The target is a HicB family antitoxin from a type II toxin-antitoxin system of Alphaproteobacteria.

Target sequence: MKVREYLSIPYLLEAQAVERDGRWTRRLRYPELGSVAAEHDDVEVALVELERARITEVMRRLRAGDPPPVPRRPLETTDQGWWARHLGLGALVEGQLDREGAELAGR

Starting antibody Fv, with VH and VL each numbered sequentially: VH: QVQLVQSGAEVKKPGASVKVSCKASGYYFTVLNINWVRQAPGQGLEWMGEINPREGNTYYDEKFQGRVTMTRDTSISTAYMELSRLRSDDTAVYYCARIVLLQGWGLAYWGQGTTVTVSS VL: DIQMTQSPSFLSASVGDRVTITCRASQSISNELAWYQQKPEKAPKRLIYKASNLQSGVPSRFSGSGSGTEFTLTISSLQPEDFATYYCQQLYSDPLTFGQGTKLEIK

Predicted complex (target, then binder):
Amino acid sequence: MKVREYLSIPYLLEAQAVERDGRWTRRLRYPELGSVAAEHDDVEVALVELERARITEVMRRLRAGDPPPVPRRPLETTDQGWWARHLGLGALVEGQLDREGAELAGR
Amino acid sequence: QVQLVQSGAEVKKPGASVKVSCKASGYYFTVLNINWVRQAPGQGLEWMGEINPREGNTYYDEKFQGRVTMTRDTSISTAYMELSRLRSDDTAVYYCARIVLLQGWGLAYWGQGTTVTVSS
Amino acid sequence: DIQMTQSPSFLSASVGDRVTITCRASQSISNELAWYQQKPEKAPKRLIYKASNLQSGVPSRFSGSGSGTEFTLTISSLQPEDFATYYCQQLYSDPLTFGQGTKLEIK
């Protein structure tokens, strides 16, 4: 499975309203991907930060030789290279997207 | 409440440069990319490029590579597009637009447009 | 780069007509397509996102369909306010290219 495909796995999104210090925030999580989560009072900010965290964790697991779970087939969606660059993570994925995920396991 | 307000019309000579501003309000400026789109008189929409306001990184359409520079000033929530070595066929309305994530990808918030006229 | 080709470039129709505008991508873009309406001297307005989802506040006579490389915008019964220029845009990858546009005029 290519790196691009791992980044296209549709993990289940959980969202909750959380009260902190008399304010309500939005907490977004991908529970199928461990502790990947983000929280912010603006849901757009929380979603962007969650997506940054998802890509970072997928790449970390692939490099560690511990590929992320595949609970559903990868989707043919927005180009993950474009999406990672849009999120400021271009350097993390540059040159890696068309490699097999197992090839990233490294040292 | 999201608003994008652009700078006023410009008249330039060939060979000059123009810098258009786009002031954002009603959202966290650094969270989502600003896109620039132009439209020549009687012509279609032409995507020019985008900037990530948090990191400042950019992507430009090949047609504008080497002539366009997109920047931002996060302290005043303002994006800029500068086009150099202007030609008469750069006469157009220049729009800034913000990408939207929650209602699908797309350009849902647009500035009012800035007319740039390039004439000798 | 992904090329977006609209047809027709120009369409003359009467109030009450059913109109179909097509957009073809040079490669698969999944469902990452938006449709815009533009009236003279105004910024474009998004009508449809992700090929088939109606933007809030857009009349139900507008609909979108398609995936992969072929997409359609349909107006089921033209109203006087629908005479405008229509654009598709792919949001699959940079550059986020537009179609050439379809000018819809009253007959």

All structures and effects described here come from computation, and none has been measured experimentally.

The first trial is VH Asn33→Ala/Asn52→Asp. Both asparagines hydrogen-bond to the target's His86, VH Asn52 through the histidine's backbone. Predicted affinity is essentially unchanged, so the starting design remains the current lead. Both bonds disappear, while VH Arg54 gains a salt bridge to target Glu49, which may offset the loss.

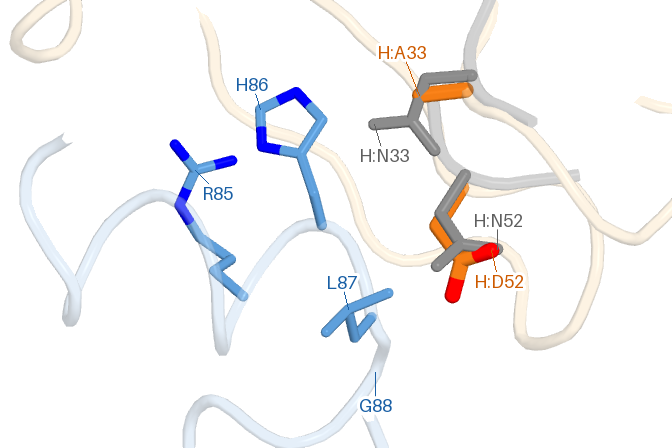
VH Asn33→Ala/Asn52→Asp beside target Arg85, His86, Leu87 and Gly88, with old side chains in gray, new ones in orange and target residues in blue. Each close-up shows one of several predicted models, with close polar atoms joined by dashes; the text follows the consensus of the predictions, so the two can differ.

VH Leu32→Ile/Arg98→Tyr changes a leucine that grazes target Glu44 and Val48 and an arginine that forms a salt bridge with Glu44. Predicted affinity falls sharply. The variant cannot be placed reliably on the target. Losing the charge pair is a plausible cause, though the two substitutions cannot be separated.

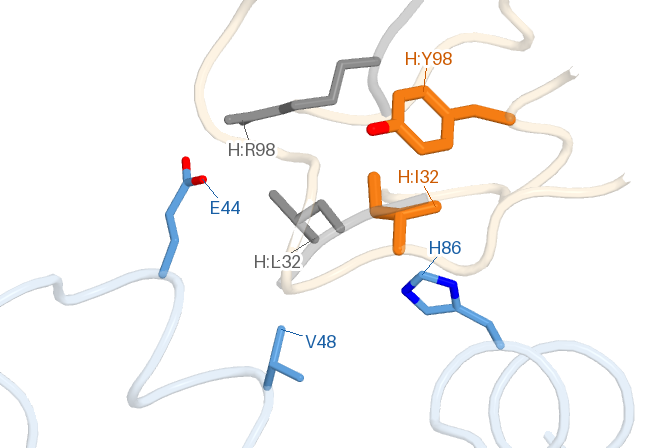
VH Leu32→Ile/Arg98→Tyr with target Glu44, Val48 and His86.

Next comes VH Trp105→Phe, in CDR-H3, where the tryptophan hydrogen-bonds to target Thr78 and lies against Trp82, Trp83 and His86. The substitution is predicted to improve binding and is carried forward. Phenylalanine gives up the hydrogen bond and the His86 contact but packs against Thr78 and both target tryptophans. The smaller ring probably fits this aromatic patch more comfortably.

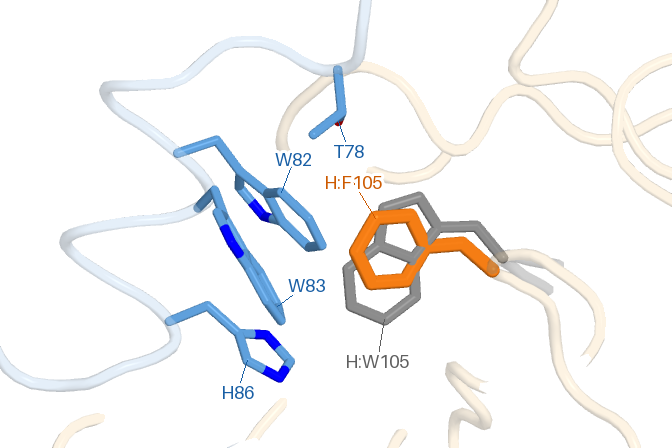
VH Trp105→Phe among target Thr78, Trp82, Trp83 and His86.

VH Arg54→Asn/VL Ser93→Trp involves both chains. In the current lead the arginine pairs with target Glu49, close to the like-charged Arg52, and the serine hydrogen-bonds to target Asp79. This variant is expected to be a much weaker binder. No dependable model of the complex emerges, so the cause is uncertain: it could be the missing polar contacts or the bulk of the indole.

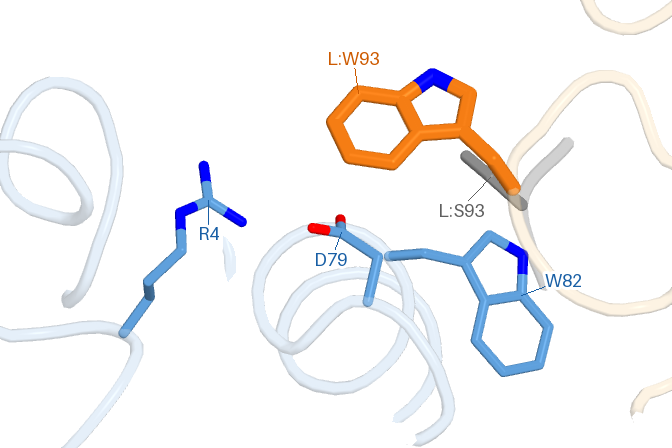
VL Ser93→Trp near target Arg4, Asp79 and Trp82.

VH Phe105→Asn/VL Tyr92→Asn replaces two aromatic residues. The phenylalanine rests on target Thr78, Trp82 and Trp83, while the tyrosine lies along Thr77, Thr78 and Asp79 and makes a backbone-to-backbone hydrogen bond with Asp79. The pair scores below the current lead. VH Asn105 keeps only Trp82, VL Asn92 scarcely reaches Asp79, and VH Ile99 and VL Leu96 lose their packing on Trp82. Small amides seem unable to cover the surface that the rings did.

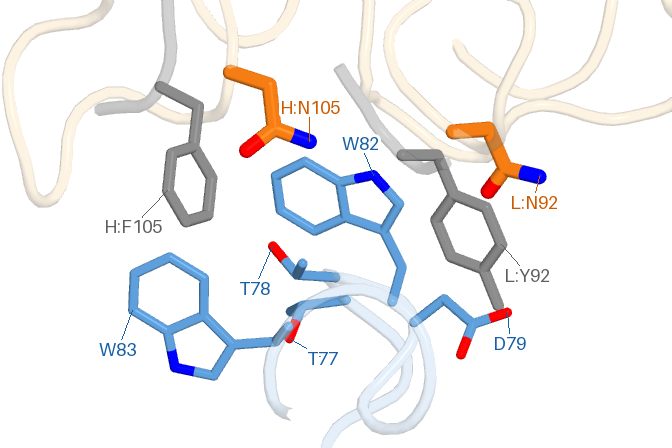
VH Phe105→Asn/VL Tyr92→Asn with target Thr77, Thr78, Asp79, Trp82 and Trp83.

In VH Glu50→Phe/VL Asp94→Tyr, the glutamate starts in light contact with target Trp82 and His86, and the aspartate both packs against Trp82 and hydrogen-bonds to it. The change is predicted to impair binding. VL Tyr94 preserves both interactions, but VH Phe50 finds no stable partner, and neighbouring residues lose packing on target Trp82 and Thr78. The added bulk may shift how the antibody sits.

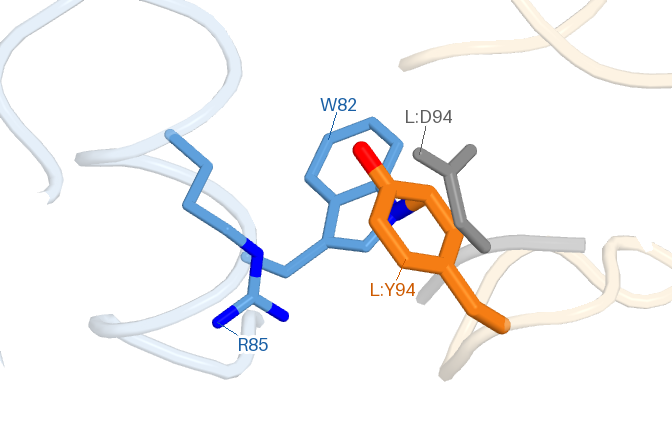
VL Asp94→Tyr beside target Trp82 and Arg85.

VL Ser30→Ala takes the hydroxyl off a CDR-L1 residue that leans on target Glu76. Predicted affinity rises, and this becomes the current lead. Alanine touches the same glutamate, so the contacts do not explain the gain. Perhaps a methyl group is simply easier to bury here than a hydroxyl.

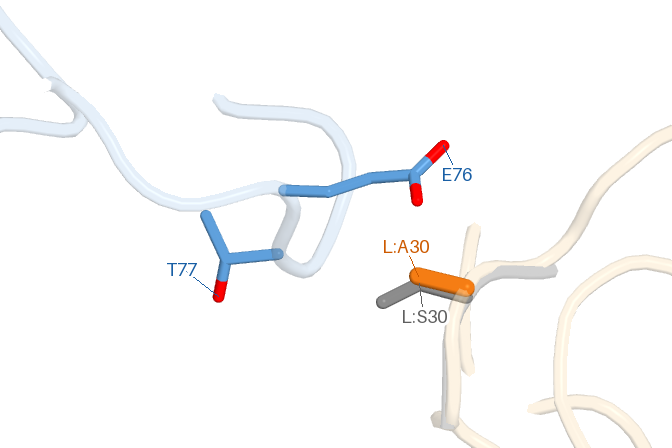
VL Ser30→Ala next to target Glu76 and Thr77.

VL Tyr92→Asp is a single substitution at the tyrosine that covers target Thr77, Thr78 and Asp79 and bonds to the latter two through its backbone. The variant scores far below the current lead. Aspartate only brushes Thr78 and Asp79, and several VH contacts rearrange. Together with the asparagine variant, this suggests that the ring holds CDR-L3 against the target loop. A negative charge beside Asp79 probably adds to the cost.

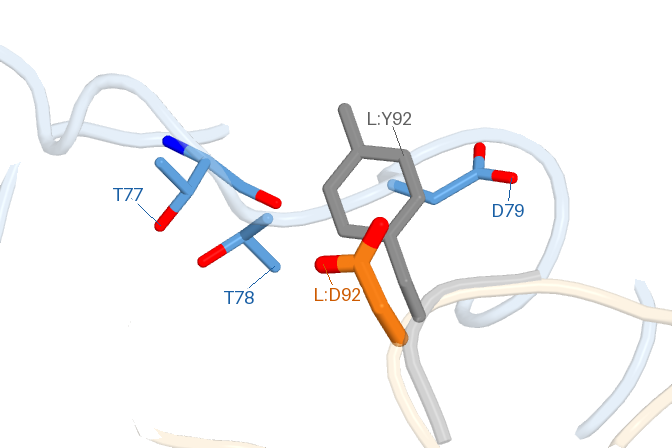
VL Tyr92→Asp against target Thr77, Thr78 and Asp79.

VH Val100→Asn/VL Leu91→Ser alters a valine with no consistent target contact and a leucine whose backbone hydrogen-bonds to target Thr78. Together they are predicted to boost binding, and both are kept. VH Asn100 just reaches target Glu44, and VL Ser91 retains the backbone bond. Target Arg85 now packs against VH Tyr59 and forms a salt bridge with VL Asp94, which gives up its bond to Trp82, while VH Ile99 loosens from Trp82 and His86. The benefit looks indirect and cannot be assigned to either substitution alone.

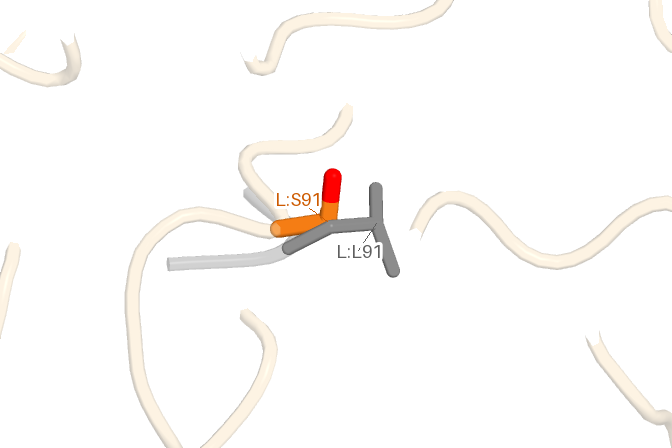
VL Leu91→Ser, with no target residue near enough to be shown.

VH Leu102→Tyr places a ring where the leucine rests on target Leu47. Predicted binding stays about level, and the current lead stands. Tyrosine keeps the Leu47 contact. Elsewhere, VL Glu32 gains hydrogen bonds to the target loop as VL Tyr92 and VL Ser93 lose bonds to it, changes that may cancel.

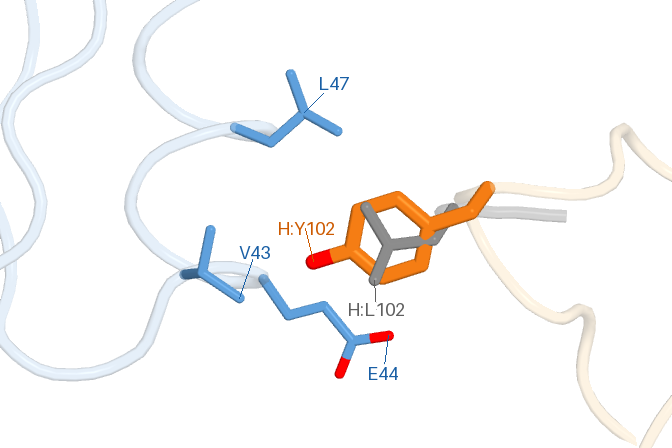
VH Leu102→Tyr with target Val43, Glu44 and Leu47.

VH Leu102→Gln puts a polar side chain at that same contact with target Leu47. It scores about even with the current lead and is not kept. Glutamine also lies against Leu47. Since aliphatic, aromatic and polar residues fare alike, the position is probably partly exposed.

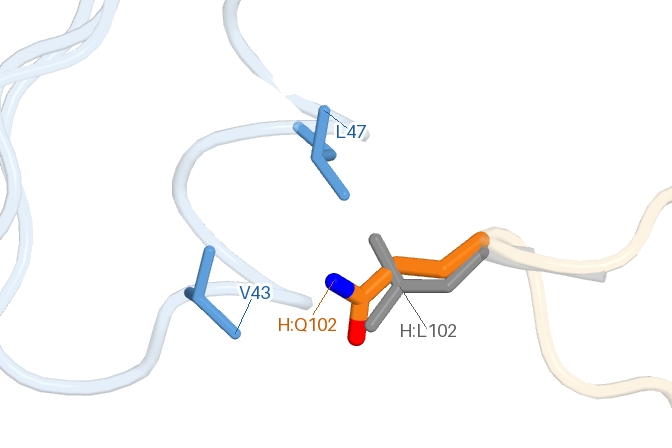
VH Leu102→Gln with target Val43 and Leu47.

VH Tyr28→Trp/Asn33→Leu changes two CDR-H1 residues, the tyrosine lying over target His40, Asp42 and Val45 and the asparagine against His86. Predicted affinity falls. Both replacements keep those partners, although VH Tyr59 loses its packing on target Arg85. The local contacts offer no clear explanation, and either substitution could be responsible.

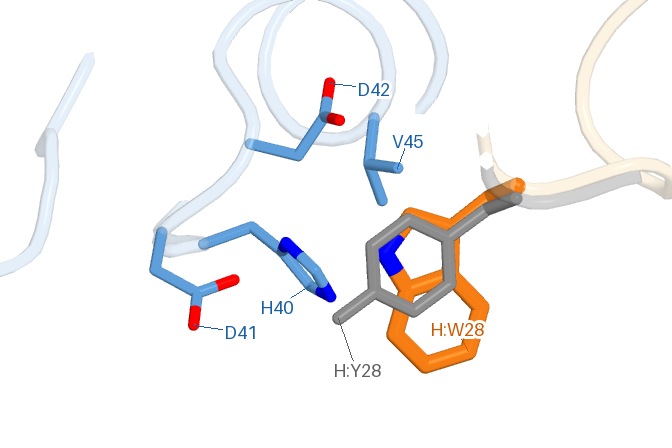
VH Tyr28→Trp over target His40, Asp41, Asp42 and Val45.

In VH Val31→Asp/VL Ser91→Asn, the valine sits on target Val45 and Val48, and the serine's backbone bonds to target Thr78. The pair is predicted to diminish binding greatly. VH Asp31 loses the hydrophobic packing and comes close to target Glu49. VL Asn91 keeps the backbone bond and touches Trp82, but its neighbour VL Tyr92 loses its hold on Thr78. A carboxylate on a nonpolar helix face beside a glutamate is a likely liability, and the disturbance in VL may contribute.

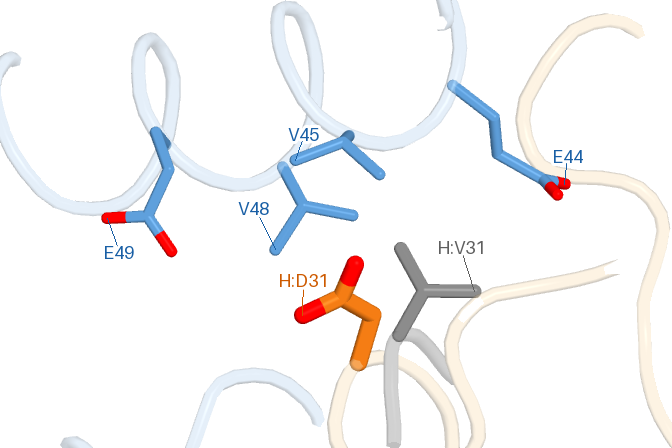
VH Val31→Asp facing target Glu44, Val45, Val48 and Glu49.

VH Glu55→His/Ile99→Met replaces a glutamate that skims target Gly88 and an isoleucine in light contact with target Glu44 and His86. The variant is expected to be a stronger binder and takes over as the current lead. VH His55 makes no lasting contact, whereas VH Met99 packs against His86 and VH Leu102 reaches target Val43. Flexible methionine may fit the histidine ring better, though removing an acid near a largely acidic site could also help.

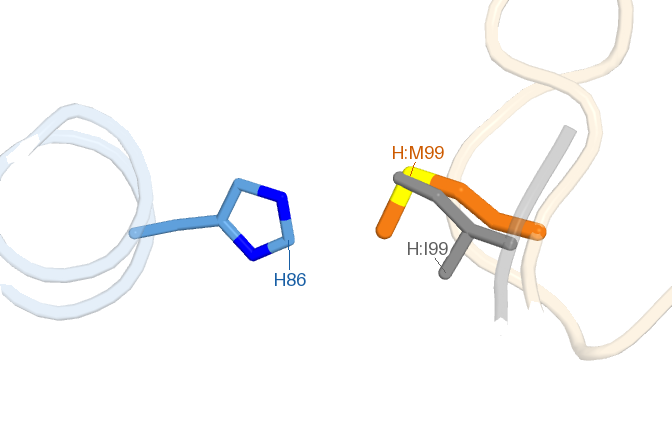
VH Ile99→Met beside target His86.

VL Ser91→Thr adds a methyl group to a residue that now only grazes target Thr78 and Trp82. It scores below the current lead. Threonine makes the same faint contacts, but VH Tyr59 slips off target Arg85. Given the leucine and asparagine variants as well, this position seems to prefer a small side chain, possibly because it influences how the neighbouring loops sit.

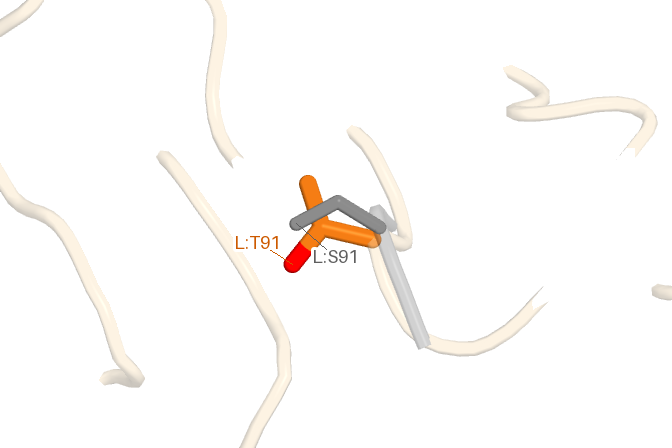
VL Ser91→Thr, with no target residue close enough to appear.

VH Glu50→Tyr/Phe105→Ser changes a glutamate that now hydrogen-bonds to target Trp82 and the ring that contacts Thr78, Trp82 and Trp83. Predicted affinity falls steeply. VH Tyr50 trades the bond for packing on target His86, and VH Ser105 retains only Trp82. VH Leu101 also loses its backbone bond to target Glu44, and VH Leu102 leaves Val43. Emptying the aromatic patch probably costs something, as it may have with asparagine, but the bulky tyrosine could share the blame.

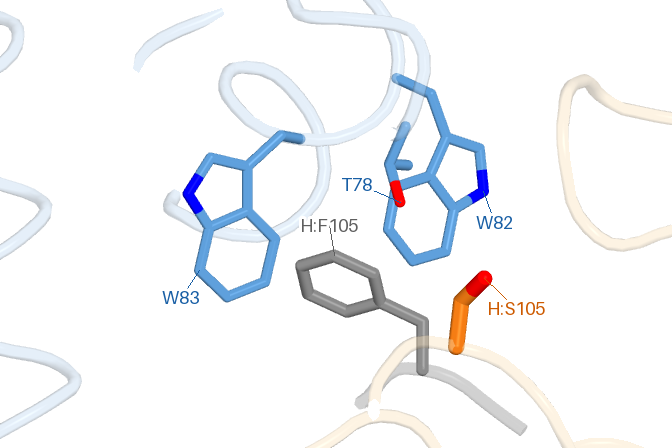
VH Phe105→Ser with target Thr78, Trp82 and Trp83.

The best design of the series carries VH Glu55→His/Ile99→Met/Val100→Asn/Trp105→Phe and VL Ser30→Ala/Leu91→Ser. Its interface is modelled with confidence, and its predicted affinity is far above that of the start.

Its sequence: VH: QVQLVQSGAEVKKPGASVKVSCKASGYYFTVLNINWVRQAPGQGLEWMGEINPRHGNTYYDEKFQGRVTMTRDTSISTAYMELSRLRSDDTAVYYCARMNLLQGFGLAYWGQGTTVTVSS VL: DIQMTQSPSFLSASVGDRVTITCRASQSIANELAWYQQKPEKAPKRLIYKASNLQSGVPSRFSGSGSGTEFTLTISSLQPEDFATYYCQQSYSDPLTFGQGTKLEIK

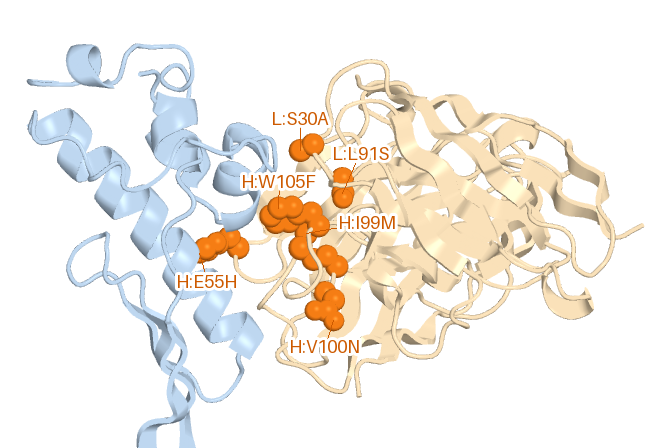
The whole final complex, with the target in pale blue, the binder in pale orange and the side chains that differ from the start as orange spheres.

Against this target, the predictions favor aromatic residues at two positions, each supported by a single substitution. VL Tyr92 lies along the target loop from Thr77 to Asp79, and VH Phe105, preferred over tryptophan, meets target Trp82 and Trp83. Around them, the best model has VH Met99 on His86, VH Glu50 bonded to Trp82 and VL Asp94 paired with Arg85. On the other target helix, the predictions favor nonpolar VH Val31 against Val45 and Val48 and positive VH Arg98 opposite Glu44, although that evidence comes from paired substitutions.

Small residues do best at VL positions 30 and 91, while VH position 102 tolerates varied chemistry. The predictions argue against acids at VL 92 or VH 31, where they approach target carboxylates. Less conclusively, they also disfavor small polar residues at VH 105 and large rings at VH 50 or VL 93.